Client: The target is a carrier domain-containing protein from the Microgenomates group, possibly a single domain of it: MDQTAQSIYKRIAEIVSEVTGSELSDVTPSADLHEDLGMSEIEIAMLVSHIEDEFEILLPKREVKRMMNVFEPVRVANLVELVLEEV
My starting binder is a nanobody, numbered sequentially along its chain: QVQLQESGGGLVQAGGSLRLSCAASERTDSIYVMGWFRQAPGREREFLAQIFWSGGSTYYAESVKDRTTISRDNAKNTVYLEMNNLNADDTGIYFCAAFVRRYSSNRRRVNYWGQGTQVTVSS
Where does it sit?

Consultant: On a surface of loops and helices, including the target's acidic E35, D36, E41 and E43 and hydrophobic M68, V70 and F71. All structures and binding effects here are computed, not measured. Each mutant is compared with the incumbent, the best design so far.

Client: Take N to T at position 111, in the binder's CDR3. The asparagine rests against target F71.

Consultant: Predicted affinity increases greatly, and this becomes the incumbent. T111 keeps the F71 contact and adds a hydrogen bond to target E35. Threonine probably suits this spot by offering a hydroxyl to the acid and a methyl to the ring.

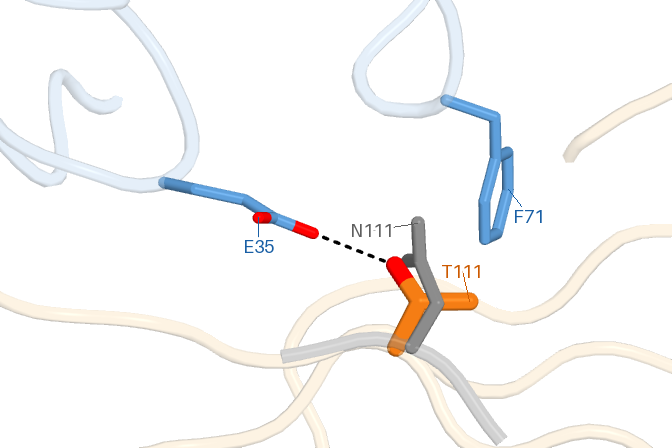
N to T at position 111 beside target E35 and F71, with the old side chain gray, the new one orange and target residues blue. Throughout, dashed lines are the polar contacts of just the one model drawn; the text follows the consensus of the predictions, so the two can differ.

Client: What about T to S at position 28, V to A at position 33 and F to L at position 99? T28 has no steady contact. V33 and F99 meet target V70 and F71, and F99 also reaches H34 and E35.

Consultant: Predicted affinity is about unchanged, so the incumbent stays. S28 makes no steady contact either, A33 only grazes target V70 and F71, and L99 holds just that pair. Binder Y32 gains contacts with target M39, S40 and E41, perhaps offsetting the losses.

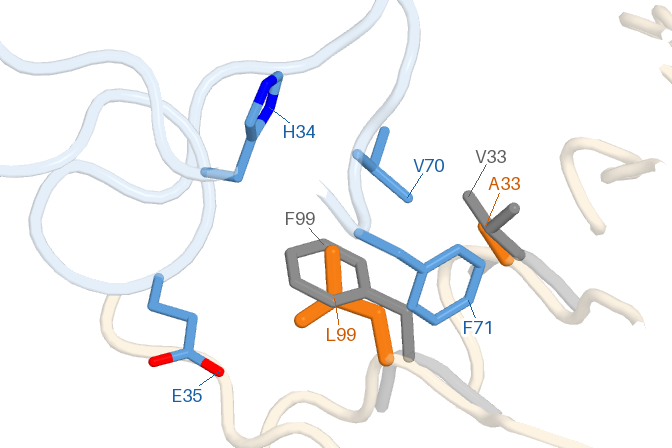
The mutations at positions 33 and 99, with target H34, E35, V70 and F71.

Client: Consider F to R at position 52, F to L at position 99 and R to K at position 107. F52, in CDR2, lies against target E41 and V70. R107 touches target T20, hydrogen-bonds to the L37 and G38 backbone and forms a salt bridge with E43.

Consultant: This mutant is expected to be a much weaker binder, with no reliable placement. L99 was tolerated in the previous combination, so suspicion falls on the other mutations.

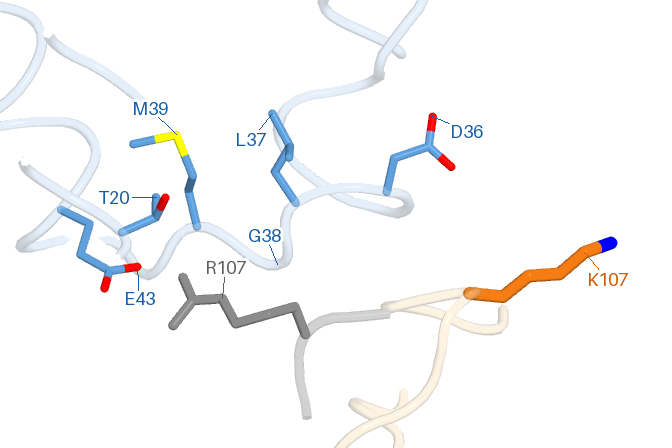
R to K at position 107, overlaid on the incumbent's pose near target T20, L37, G38 and E43.

Client: Suppose we combine Q to E at position 50, Y to F at position 59 and R to W at position 107. Q50 hydrogen-bonds to the backbone of target M68 and V70 and touches N69 and F71. Y59 hydrogen-bonds to target E41 and touches K65 and M68.

Consultant: The modelled interface deteriorates sharply. The binder shifts: E50 meets target T28 and S30, F59 meets P29, S30 and A77, and W107 touches only G38. Each mutation removes hydrogen-bond donors, which may unseat the binder, but their shares are unclear.

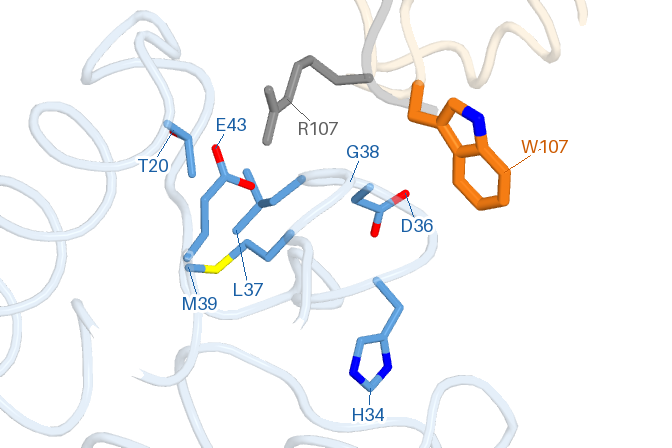
R to W at position 107, with target T20, L37, G38 and E43.

Client: And F to L at position 52 alone, where the ring meets target E41 and V70?

Consultant: It comes out far behind in the prediction, and its position on the target is uncertain. Leucine is hydrophobic too, so the size or flat shape of the ring seems to matter.

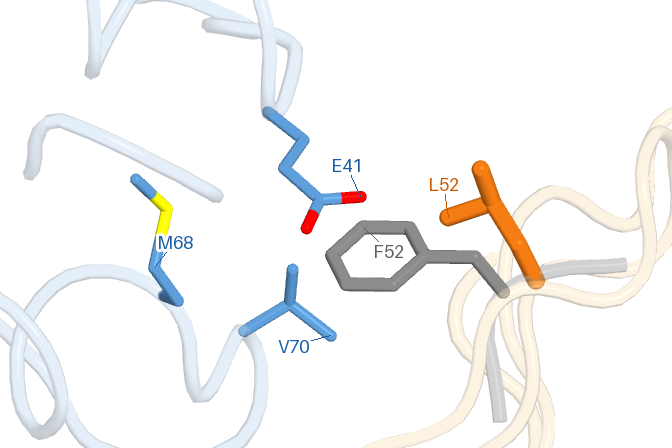
F to L at position 52, with target E41, M68 and V70.

Client: How about F to I at position 52, F to P at position 99 and T to K at position 111? The phenylalanines share target V70, and T111 bridges target E35 and F71.

Consultant: The combination is computed to be strongly unfavorable. I52 hardly reaches the target and P99 retains only F71. K111 keeps F71 and forms a salt bridge with target E35, which apparently cannot make up for the lost packing.

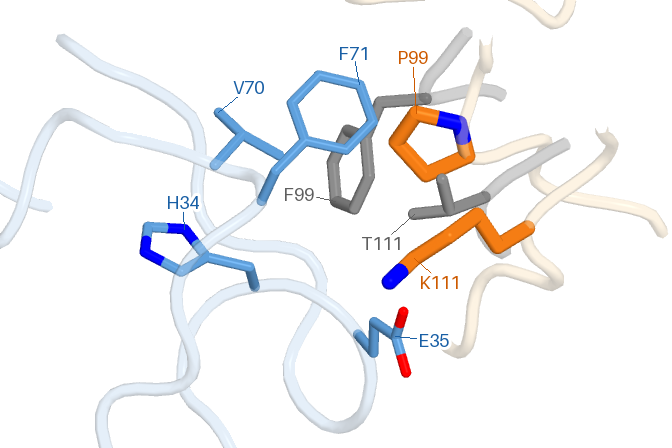
The mutations at positions 99 and 111, with target H34, E35, V70 and F71.

Client: Take F to W at position 99, R to Q at position 107 and R to Q at position 108. F99 and R107 have the contacts described, while R108 just brushes target E35 and D36.

Consultant: Predicted affinity decreases steeply, and no dependable binding arrangement emerges. Losing positive charge beside an acidic surface could be responsible, as could crowding by tryptophan.

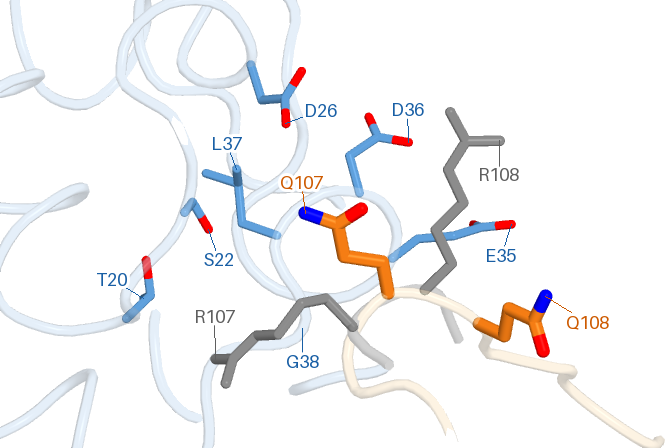
R to Q at positions 107 and 108, with target T20, E35, D36, L37 and G38.

Client: What of R to Y at position 109? This CDR3 arginine touches target G38, and its backbone hydrogen-bonds to the backbone of target E35.

Consultant: The mutant is expected to be a far weaker binder. Y109 preserves both interactions, so the contacts don't explain it. The arginine's charge may matter near the target's acids.

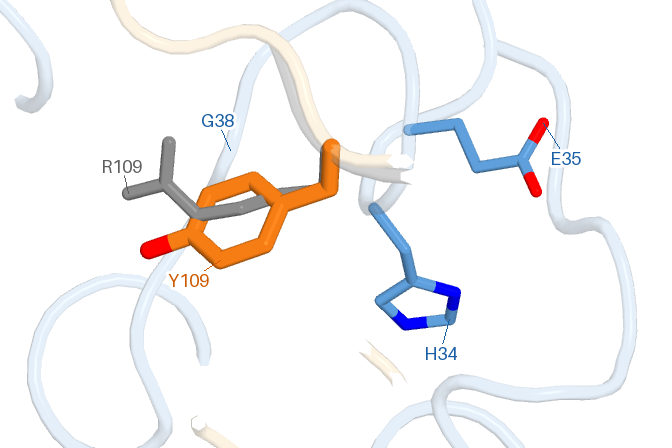
R to Y at position 109, with target H34, E35 and G38.

Client: Consider G to A at position 35 of the binder, in CDR1. The glycine only skims target F71.

Consultant: That is computed to be very unfavorable, leaving no trustworthy model of the complex. Glycine may leave room for the target's ring, room that even a methyl would fill.

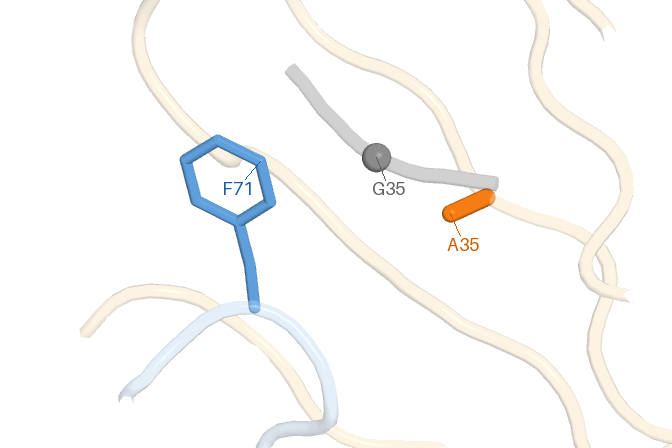
G to A at position 35 of the binder, with target F71.

Client: And R to H at position 109, the arginine next to target E35 and G38?

Consultant: It comes out behind in the prediction, though by less than tyrosine. H109 keeps the backbone bond to target E35 but loses G38. Histidine is mostly neutral, so both replacements fit a preference for positive charge.

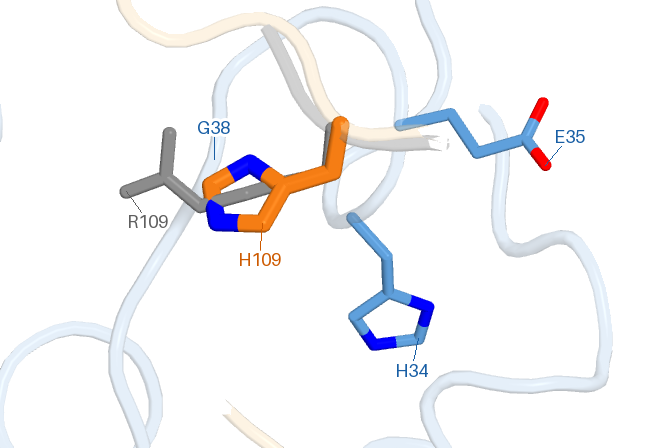
R to H at position 109, with target H34, E35 and G38.

Client: Suppose we make S to R at position 57, Y to W at position 59 and R to M at position 107. S57 and Y59, in CDR2, hydrogen-bond to target E41, and R107 pairs with target E43.

Consultant: The modelled interface deteriorates badly, with no convincing placement. The hydroxyls facing target E41 and the charge facing E43 disappear together, so no single loss can be blamed.

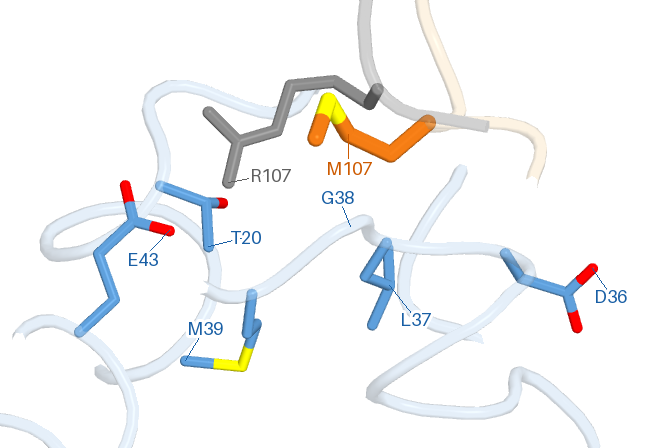
R to M at position 107, overlaid on the incumbent's pose near target T20, L37, G38 and E43.

Client: What about R to M at position 108, which lightly touches target E35 and D36?

Consultant: It comes out about level in the prediction, and the incumbent stays. M108 makes similarly faint contact. This charge appears dispensable, perhaps because it sits at the interface's edge.

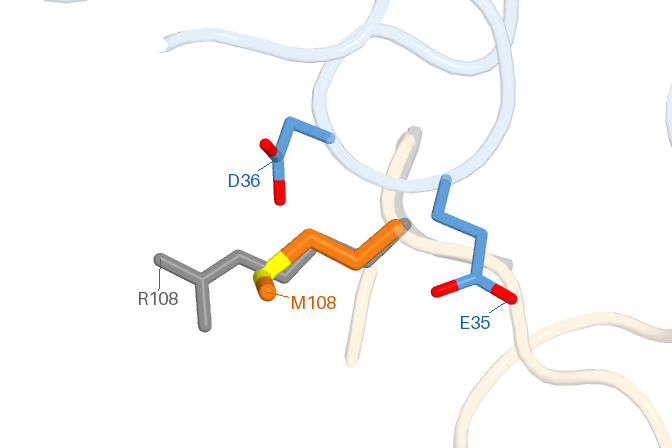
R to M at position 108, with target E35 and D36.

Client: And R to K at position 107 by itself? The arginine engages target T20, L37, G38 and E43.

Consultant: Predicted affinity decreases markedly. K107 merely grazes target S22 and the E35 to G38 loop, losing the hydrogen bonds and salt bridge. Charge alone seems insufficient: arginine's longer, forked tip can bond in several directions at once.

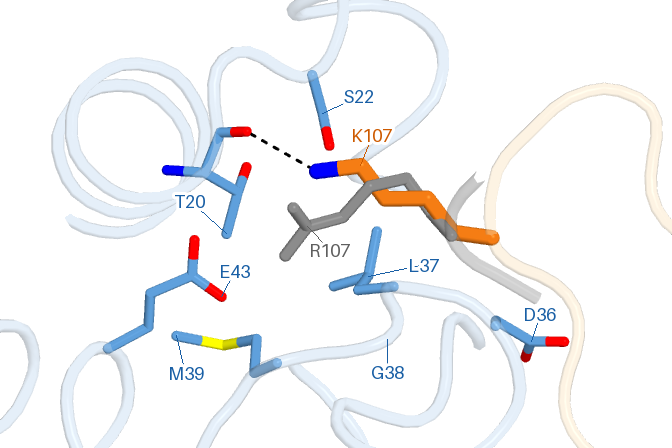
R to K at position 107, with target T20, S22, L37, G38 and E43.

Client: Consider Y to N at position 32, V to A at position 33 and F to L at position 99. Y32 has no steady contact in the incumbent, while V33 and F99 meet target V70 and F71.

Consultant: This is expected to be a stronger binder, and it becomes the incumbent. N32 has no steady contact, A33 only brushes target V70 and F71, and L99 holds both. Binder Q50 now packs against target V70, and T111 adds a backbone hydrogen bond to target E35, suggesting closer seating. A33 and L99 brought no gain alongside S28, so N32 may contribute, but it isn't isolated.

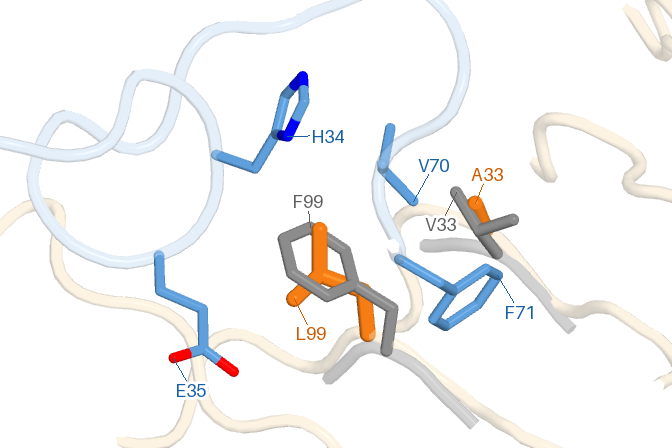
The mutations at positions 33 and 99, with target H34, E35, V70 and F71.

Client: How about G to D at position 35, the binder glycine just within reach of target F71?

Consultant: The mutant falls far behind in the prediction and has no well-defined placement. Together with alanine, this suggests there is little room for a side chain.

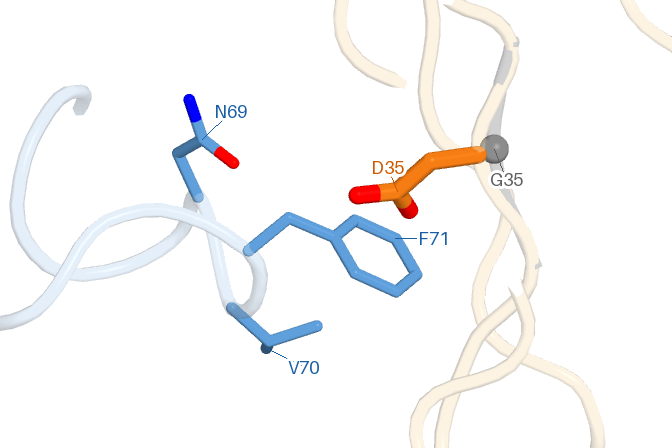
G to D at position 35 of the binder, overlaid on the incumbent's pose near target N69, V70 and F71.

Client: And R to Y at position 107? The arginine now hydrogen-bonds to the backbone of target T20, L37 and G38, and still pairs with E43.

Consultant: It is computed to be highly unfavorable. Y107 touches target L37 and hydrogen-bonds to D26 instead. A neutral ring with one hydroxyl probably cannot replace arginine's network.

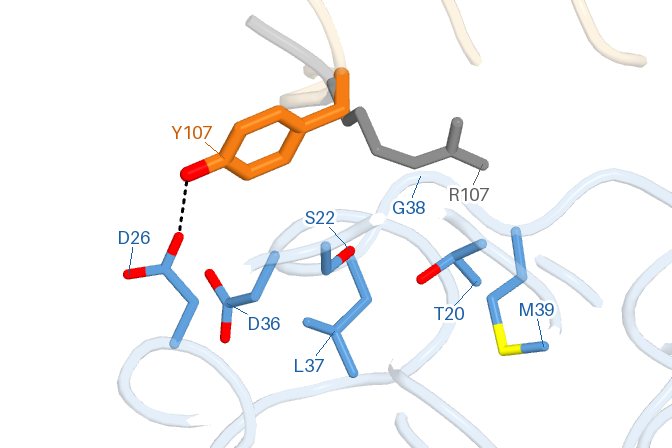
R to Y at position 107, with target T20, D26, L37 and G38.

Client: Take F to I at position 52, Y to F at position 59 and T to S at position 111. F52 meets target E41, M68 and V70, Y59 meets E41 and M68, and T111 meets E35 and F71.

Consultant: Predicted affinity decreases by a wide margin. I52 makes only faint contact, F59 loses the hydrogen bond and lies against target K65 and N69, and S111 keeps a bond to target E35 but loses F71. The missing ring, hydroxyl and methyl could each contribute.

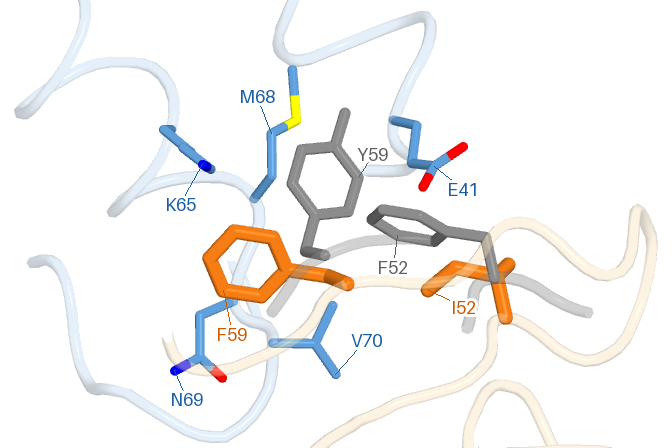
The mutations at positions 52 and 59, with target E41, K65, M68, N69 and V70.

Client: Which design is best overall?

Consultant: The incumbent with N32, A33, L99 and T111. It comes out far ahead of the start in the prediction, with a confidently modelled interface: QVQLQESGGGLVQAGGSLRLSCAASERTDSINAMGWFRQAPGREREFLAQIFWSGGSTYYAESVKDRTTISRDNAKNTVYLEMNNLNADDTGIYFCAALVRRYSSNRRRVTYWGQGTQVTVSS

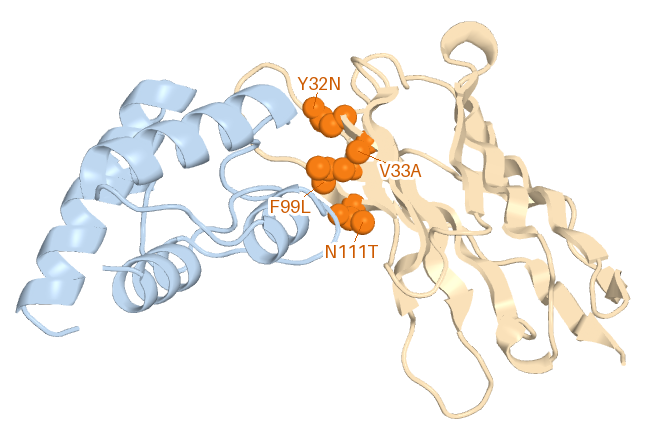
The final complex, with the target pale blue, the binder pale orange and side chains that differ from the start as orange spheres.

Client: What does this target want from a binder?

Consultant: The predictions favor a snug fit around target V70 and F71, supplied by binder F37, Q50, F52, A97, L99 and T111. They favor an aromatic ring at position 52, glycine at 35, and threonine at 111 to serve both target E35 and F71. Leucine suffices at 99 when paired with alanine at 33.

For the polar surface, they favor arginine at 107, reaching target E43 and nearby backbone, and at 109, beside target E35 and G38. Binder Q50 bonds to the target backbone, and the S57 and Y59 hydroxyls bond to target E41, though these were only changed in combinations. Binder R108 forms a salt bridge with target D36 in the final model, but tolerated methionine earlier.

The predictions argue against adding a side chain at binder position 35, swapping the ring at 52 for an aliphatic group, or replacing R107 or R109. At 107, even lysine is computed to be a poor substitute.